Interface edits in a nanobody designed against acyl-ACP desaturase

The target is acyl-ACP desaturase from Actinomycetes: MDLLPEETLYRQYMEFFELAERRRRWSVFDDIPWDKWQEQSRDESLAQCAETFLGVEMYLPDYVAEGLNVVRESFGQAWFQVNWGYEESKHALALKEFLLRTGQRTDEQVREFEKRVLSRRWTMPFSTPRRMFVYGAIQEKTTWMSYRQQLNRARDLGDPVMAEICRYIARDEAAHADFYRRTLQACLQEDYEGTLKDIAYVVKEFKMPAYDLLPDYDKRLAVMQVIGIDREVFFRDVLMPTLKKVGVSRRDLVRARGQLRRDGQDQGEDA

The starting nanobody, numbered sequentially along its chain, is: DVQLVESGGGLVQPGGSLRLSCAASESDISEYAMAWYRQGPGEQRELVAVIYLSGYTDYADSVKGRFTISRDNAKNMVYLLMSNLRPEDTAVYYCNRINNTPWGQGTQVTVSS

A model of the two together, with the target as the first chain:
């Protein structure tokens, strides 16, 4: 597998950096209308979703450390991972502040949740840069969709605080998704068949990061479905549109999955 | 998303100059870094110049000092002024966002005596 030329990856990061600095920076404390939250907006389903996504975000040290290790030899990708990590840390901070400032969780409840989360560790499921890029393109669009659903719920409840938090987070996720999508498009231009096989592999093994590490995940999944975050919406509205946008059809995906099976049978899996 | 049309290519003598244009029709290019690429016969497409939102520019070593990228956001246009052209600058020239697809038709530049 060939990596993209470092020069082009670095220039792509320079664009991301410039856009972030000039157009997307936001302050958790100054840009969120904390003083406008009203008790009538209280909703346990939304609070549980915020807590669940806080838990996913709390594995950020694992995400950054593992991701940097995969792309260490590319300043464009490695520096993107650092900047990405900074932006994701603001997502965690905003969700935690929401739960505490609205009184929907106490300090003790948050500490106990953090203790249960930290008892587990996330590991990167894909060890090559190209597979990591495929994963990023899908995962960032998934979180974008998830925060859009929470935004819709917050608007229906008249919760301007959670609505603005989700709006900013979804905007960041869209920028992350654009970065990975263009990286994936470049990979397809460089090596269409190899990249297609990596797409098929990642799609087959796809799981949201850390989703099965959280305590009480089955209950959390049920609540997310009430908000409109479910597996059918993922496939229809995230996965297939993402693949279509990079020029990969369902037919291409089926063909590549077949090739993966034949390669495993023919090669004997390291016999 | 962005539909881009390259123009301004042609046949020119060594040492001559050309100005390439890139017109965007569906998106506001002020939201992006814009780049010029070129592809010579039997070669891979290579990045030649980039202009960022701030106006900062960067160039491939082979064209530095001879080519100038610029943009006119009000007209939704990107330009490449090529000076001191050499035979090795012969290529199809394309504009796009960095690492984006699809590519336009490009505009042919031919430098020969």
């Amino acid at each position: 597998m060939d990596l993209l030329p470092e020069e082009t990856l670095y220039r792509q990061y320079m664009e991301f950096f410039e856009l972030a600095e000039r157009r997307r920076r936001w302050s958790v404390f100054d840009d969120i209308p904390w003083d406008k939250w009203q008790e009538q907006s209280r909703d346990e389903s939304l609070a549980q979703c915020a807590e669940t996504f806080l838990g996913v975000e709390m594995y950020l040290p694992d995400y950054v450390a593992e991701g940097l290790n995969v792309v260490r030899e590319s300043f464009g990708q490695a520096w993107f991972q650092v900047n990405w990590g900074y932006e994701e840390s603001k997502h965690a901070l905003a969700l935690k502040e929401f739960l505490l400032r609205t009184g929907q969780r106490t300090d003790e409840q948050v500490r106990e949740f953090e203790k249960r989360v930290l008892s587990r560790r996330w590991t990167m499921p894909f060890s090559t840069p190209r597979r990591m890029f495929v994963y990023g393109a899908i995962q960032e669009k998934t979180t974008w969709m998830s925060y859009r659903q929470q935004l819709n719920r917050a608007r229906d409840l008249g919760d301007p605080v959670m609505a603005e938090i989700c709006r900013y987070i979804a905007r960041d996720e869209a920028a992350h998704a654009d970065f990975y999508r263009r990286t994936l498009q470049a990979c397809l231009q460089e090596d269409y068949e190899g990249t297609l096989k990596d797409i098929a592999y990642v799609v087959k093994e796809f799981k949201m990061p850390a989703y099965d590490l959280l305590p009480d995940y089955d209950k959390r999944l049920a609540v997310m479905q009430v908000i409109g975050i479910d597996r059918e919406v993922f496939f229809r509205d995230v996965l297939m549109p993402t693949l279509k946008k990079v020029g990969v059809s369902r037919r291409d995906l089926v063909r590549a999955r077949g090739q993966l099976r034949r390669d495993g049978q023919d090669q004997g899996e390291d016999a | 998303d962005v539909q881009l049309v390259e123009s301004g290519g042609g046949l020119v003598q060594p040492g001559g100059s050309l100005r390439l244009s890139c017109a965007a029709s569906e998106s506001d290019i002020s939201e992006y870094a814009m780049a010029w690429y070129r592809q010579g016969p039997g070669e891979q497409r290579e990045l030649v110049a980039v202009i960022y939102l701030s106006g900062y520019t960067d160039y491939a070593d082979s064209v530095k000092g001879r080519f100038t990228i610029s943009r006119d956001n009000a007209k939704n246009m990107v330009y490449l002024l090529m000076s001191n052209l050499r035979p090795e600058d012969t290529a199809v020239y394309y504009c796009n966002r960095i690492n984006n697809t699809p590519w336009g038709q490009g505009t042919q530049v031919t430098v020969s005596s």

All structures and binding outcomes described here are computed predictions rather than measurements.

Consider first the binder edits Tyr32 to Phe and Ser54 to Asn. Together they are predicted to hurt binding. In CDR2, Ser54 hydrogen-bonds to target Glu18 through both backbone and side chain, whereas Asn only grazes target Glu18 and Arg22. Binder Leu53 also loses its backbone bond to that glutamate. Since position 32 in CDR1 only brushes target Glu15 either way, the disturbed CDR2 bonds are the likelier cause. The starting design remains the running best.

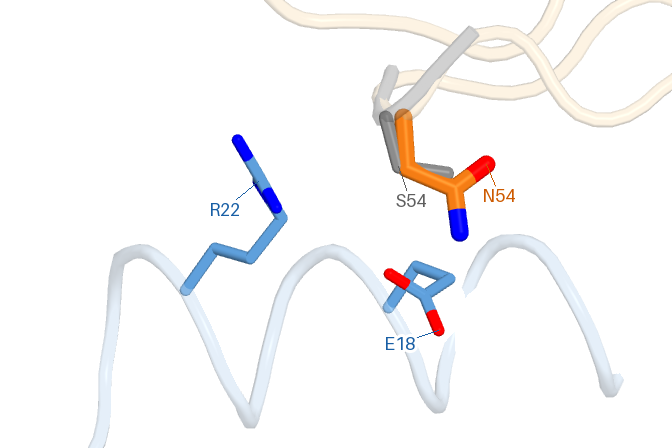
Ser54 to Asn near target Glu18 and Arg22, with the old side chain gray, the new one orange and target residues blue. In every panel, a dashed line is a polar contact in that particular model; the discussion ignores those that don't recur across predictions.

Benchmarked against the running best, the candidate with Ala33 to Met, Val50 to Ile, Asn99 to Glu and Thr101 to Ile ranks far lower for predicted binding. Beforehand, Ala33 rests on target Glu15 and Val50 skims target Arg11, while in CDR3 Asn99 hydrogen-bonds to target Thr8 and Gln12, and Thr101 to target Gln185. The candidate cannot be placed reliably on the target, so no single edit can be blamed.

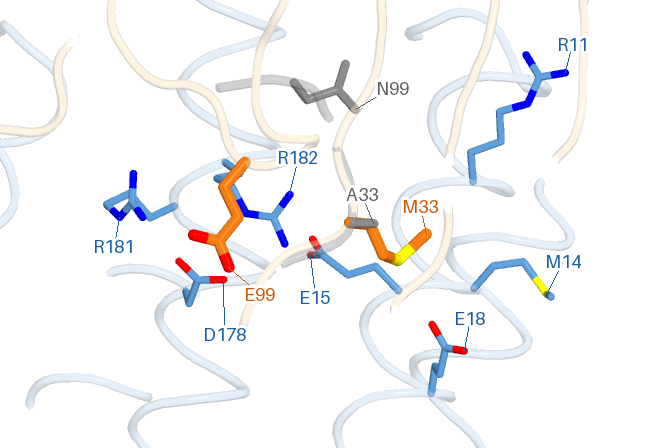
Asn99 to Glu and Ala33 to Met, overlaid on the earlier pose, with target Glu15, Asp178 and Arg182.

As a result of Leu53 to Lys, much predicted affinity is lost. Leu53 lies against target Glu18 and Leu19, and with Lys no dependable complex emerges. Although a nearby glutamate might seem to invite a positive charge, this site probably prefers a nonpolar side chain that covers the target's leucine.

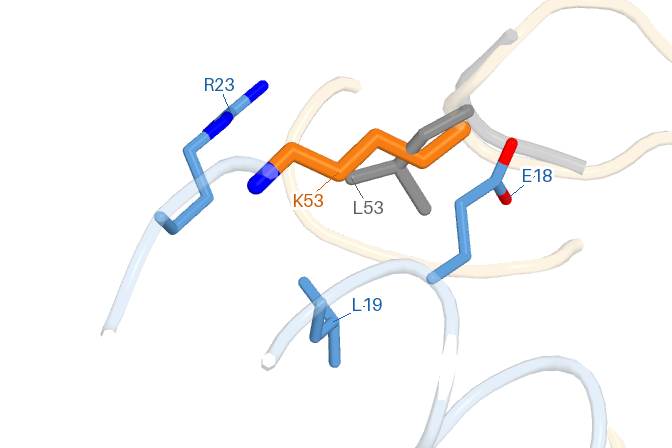
Leu53 to Lys, overlaid on the earlier pose, with target Glu18, Leu19 and Arg23.

Consider next Tyr52 to Phe with Asp58 to Tyr, both in CDR2. The pair is predicted to help binding and is carried forward. Phe52 keeps the ring's contacts with target Met14 and Glu15 and adds target Arg11, while Tyr58 rests against that arginine in place of a salt bridge. Arginine offers aromatic rings a long chain and a flat charged group, which may repay the lost ion pair, although neither edit is tested alone.

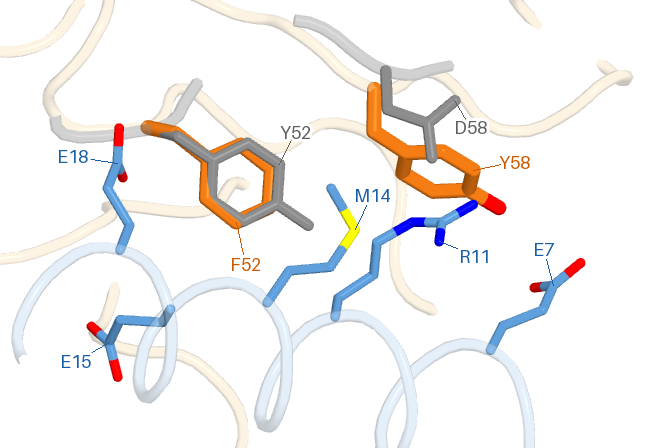
Tyr52 to Phe and Asp58 to Tyr beside target Arg11, Met14 and Glu15.

Compared with the new running best, the Asn99 to Tyr candidate ranks far lower for modelled binding. Asn99 hydrogen-bonds to target Gln12 and fits against target Arg182 and Ala186. With Tyr the binding mode becomes uncertain, plausibly because the ring is too large for this space between helices.

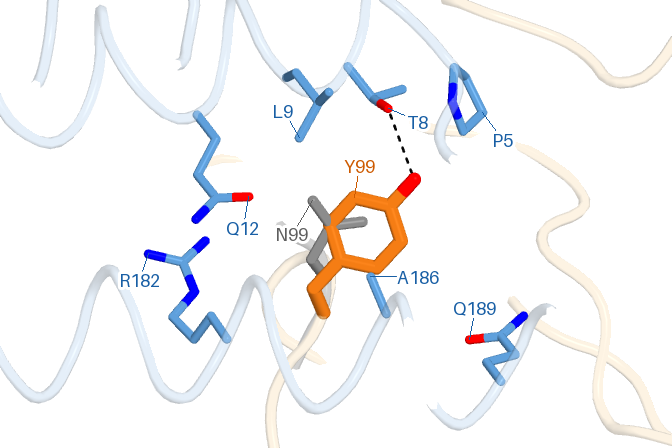
Asn99 to Tyr among target Thr8, Gln12, Arg182 and Ala186.

With Phe52 to Tyr, Leu53 to Ile, Tyr56 to Arg and Asn99 to Val, predicted affinity falls. Tyr52 exchanges contact with target Arg11 for target Glu18, and Ile53 still covers target Leu19 but lacks the backbone bond to target Glu18. Arg56 gives up the former ring's contact with target Met14. Val99 touches target Gln12 without hydrogen-bonding to it, though its backbone bonds to target Arg182. The lost bonds may explain the decline, but their shares cannot be separated.

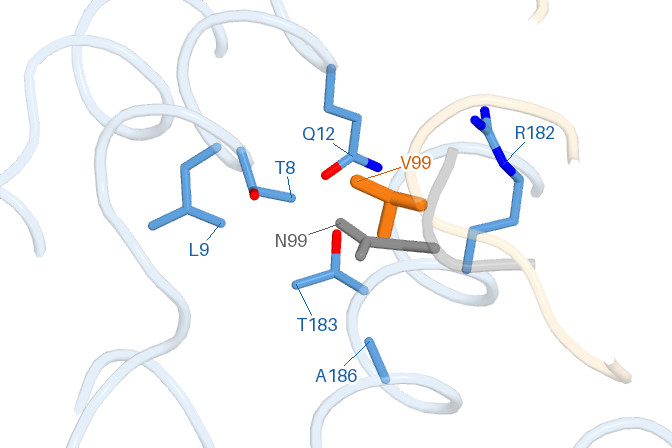
Asn99 to Val among target Thr8, Gln12 and Arg182.

The next candidate combines Ser30 to Thr with Tyr56 to Asn. Predicted binding is about unchanged, and the running best stands. Position 30 in CDR1 hardly reaches target Arg23 with either residue. Asn56 loses the contact with target Met14 and finds no lasting replacement, suggesting that this contact is dispensable.

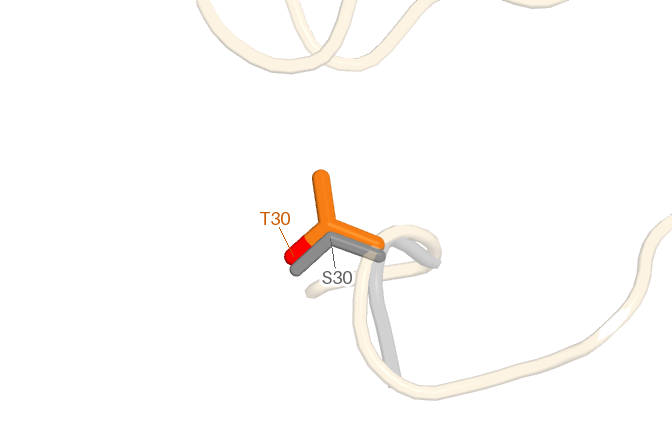
Ser30 to Thr, with no target residue close enough to be drawn.

Set against the running best, the candidate with Phe52 to Ile and Ser54 to Arg ranks far lower for predicted binding. It removes both the ring that spans target Arg11, Met14 and Glu15 and the hydroxyl that bonds to target Glu18. No trustworthy arrangement of the complex results, and either loss could be responsible.

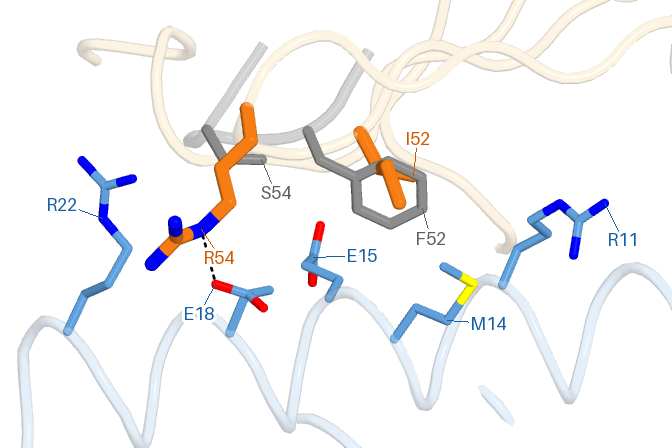
Phe52 to Ile and Ser54 to Arg near target Met14, Glu15 and Glu18.

As a result of Asn100 to Glu, predicted affinity is gained, and the edit is kept. This CDR3 residue still leans on target Arg182, but its hydrogen bond to target Arg181 becomes a salt bridge, and it adds a hydrogen bond to target Gln185. A negative charge beside these arginines apparently outweighs any repulsion from nearby target Asp178.

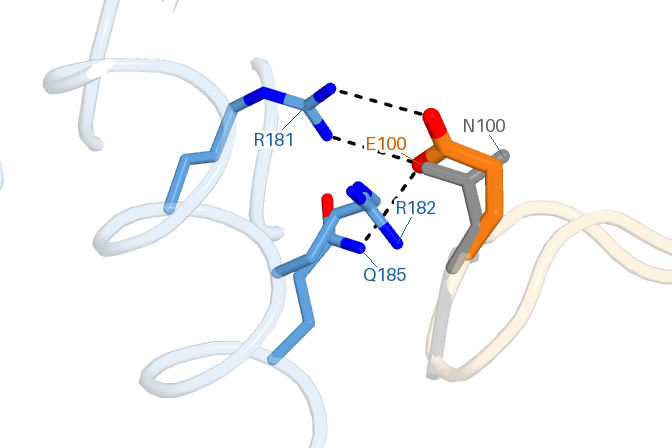
Asn100 to Glu beside target Arg181, Arg182 and Gln185.

Consider now Ser30 to Ile, Phe52 to Tyr, Tyr58 to Trp and Thr101 to Val. Together they are expected to help binding, and all enter the running best. Trp58 keeps the packing against target Glu7 and Arg11 and adds a hydrogen bond to the glutamate, while the restored hydroxyl of Tyr52 bonds to the backbone of target Arg11. Val101 still touches target Gln185, although the hydrogen bonds from CDR3 to that residue disappear, and Ile30 stays peripheral. The new CDR2 bonds are a plausible source of the gain, but no edit is isolated.

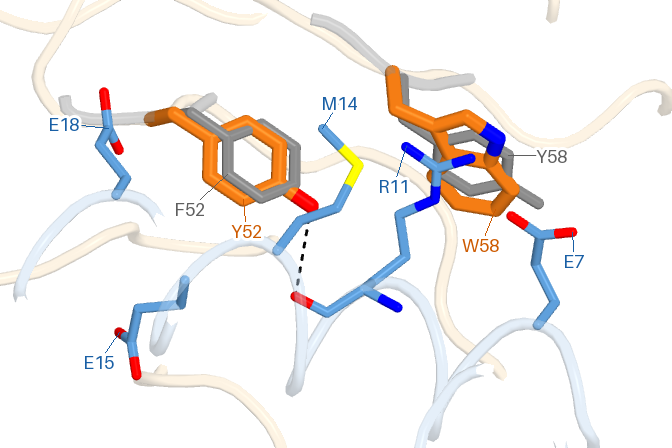
Phe52 to Tyr and Tyr58 to Trp beside target Glu7, Arg11, Met14 and Glu15.

Benchmarked against this running best, the candidate with Tyr32 to Met, Ala33 to Phe, Leu53 to His and Ser54 to Ala ranks far lower for computed binding. Positions 32 and 53 both leave target Leu19, and neither His53 nor Ala54 hydrogen-bonds to target Glu18. Phe33 spreads onto target Met14 and Glu18, while binder Leu47, Val50 and Tyr52 lose their hold on target Arg11. The binder seems to shift, and new salt bridges elsewhere do not compensate.

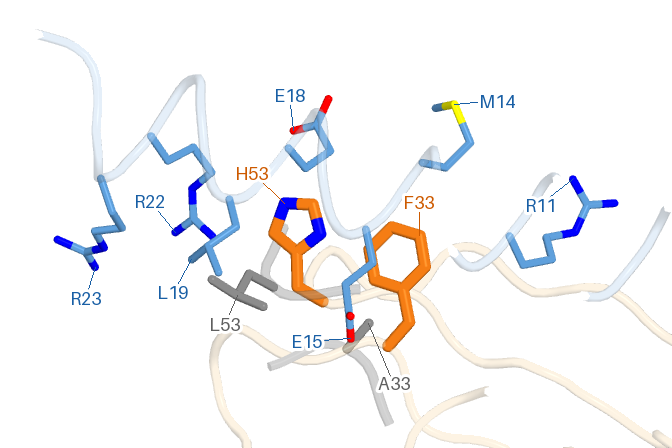
Leu53 to His and Ala33 to Phe near target Glu15, Glu18, Leu19 and Arg22.

After Ala33 to Val, predicted affinity is essentially neither gained nor lost, and the edit is not retained. Val still sits against target Glu15 but lacks alanine's backbone bond to it. Binder Arg97 loses some packing while binder Leu47 and Tyr52 gain some, so the changes may cancel.

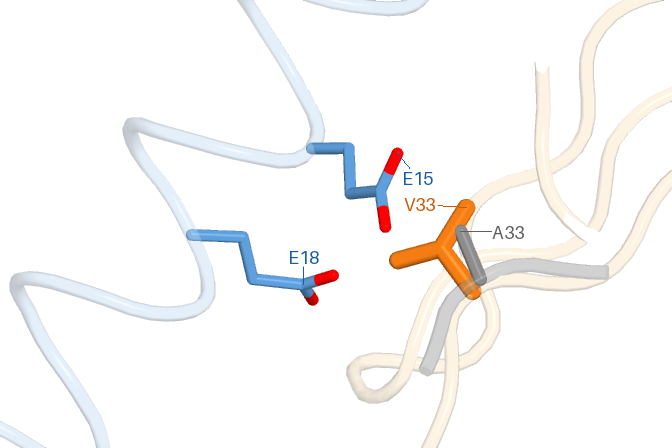
Ala33 to Val beside target Glu15 and Glu18.

Another candidate pairs Trp58 to Ser with Val101 to Thr. It is predicted to hurt binding severely and yields no reliable placement. Serine is too short to replace the indole's cover of target Glu7 and Arg11. Because Thr101, next to target Gln185, is tolerated in earlier designs, the missing ring is the more probable cause.

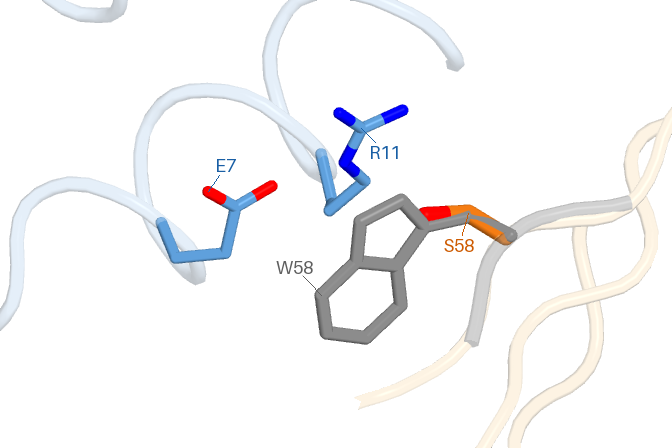
Trp58 to Ser, overlaid on the earlier pose, with target Glu7 and Arg11.

Relative to the running best, the candidate with Tyr52 to Phe, Leu53 to Glu, Ser54 to Met and Ile98 to Leu ranks far lower for predicted binding. Its position on the target is unresolved, leaving only the old contacts as a guide. Glu53 would bring a like charge to target Glu18 just as Met54 removes a hydroxyl bonded to it. Phe52 cannot make the bond to the backbone of target Arg11, and Leu98 may fit differently against target Arg11 and Gln12.

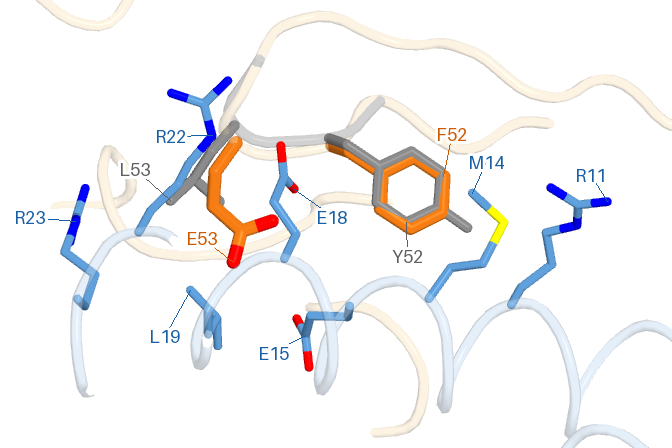
Tyr52 to Phe and Leu53 to Glu, overlaid on the earlier pose, with target Arg11, Glu18 and Leu19.

The best design overall differs from the start by Ser30 to Ile, Asp58 to Trp, Asn100 to Glu and Thr101 to Val. Its interface is modelled with confidence, and its predicted binding is far better than that of the starting design. Its sequence is: DVQLVESGGGLVQPGGSLRLSCAASESDIIEYAMAWYRQGPGEQRELVAVIYLSGYTWYADSVKGRFTISRDNAKNMVYLLMSNLRPEDTAVYYCNRINEVPWGQGTQVTVSS

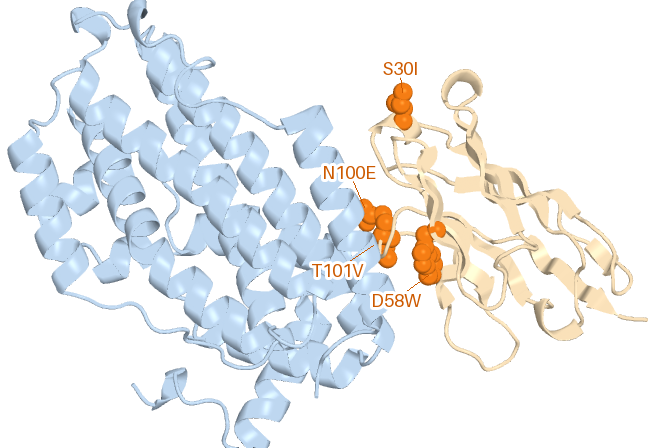
The final complex, with the target pale blue, the binder pale orange and side chains that differ from the start as orange spheres.

On this helical surface, the predictions favor aromatic residues at binder positions 52 and 58, ideally Tyr and Trp, which both pack and hydrogen-bond along the target from Glu7 to Glu15. They favor nonpolar Leu53 over target Leu19, small polar Ser54 at target Glu18, and a small residue at position 33. In CDR3 they favor compact Asn99 near target Gln12 and acidic Glu100 facing target Arg181. Binder Ile98 adds packing, while binder Glu31 and Arg97 supply salt bridges whose importance is untested. Positions 30 and 56 appear more permissive. The predictions argue against charge at position 53 and bulk at 99 and, less directly because those edits come in groups, against replacing Ser54, putting a large residue at 33 or removing the rings at 52 and 58.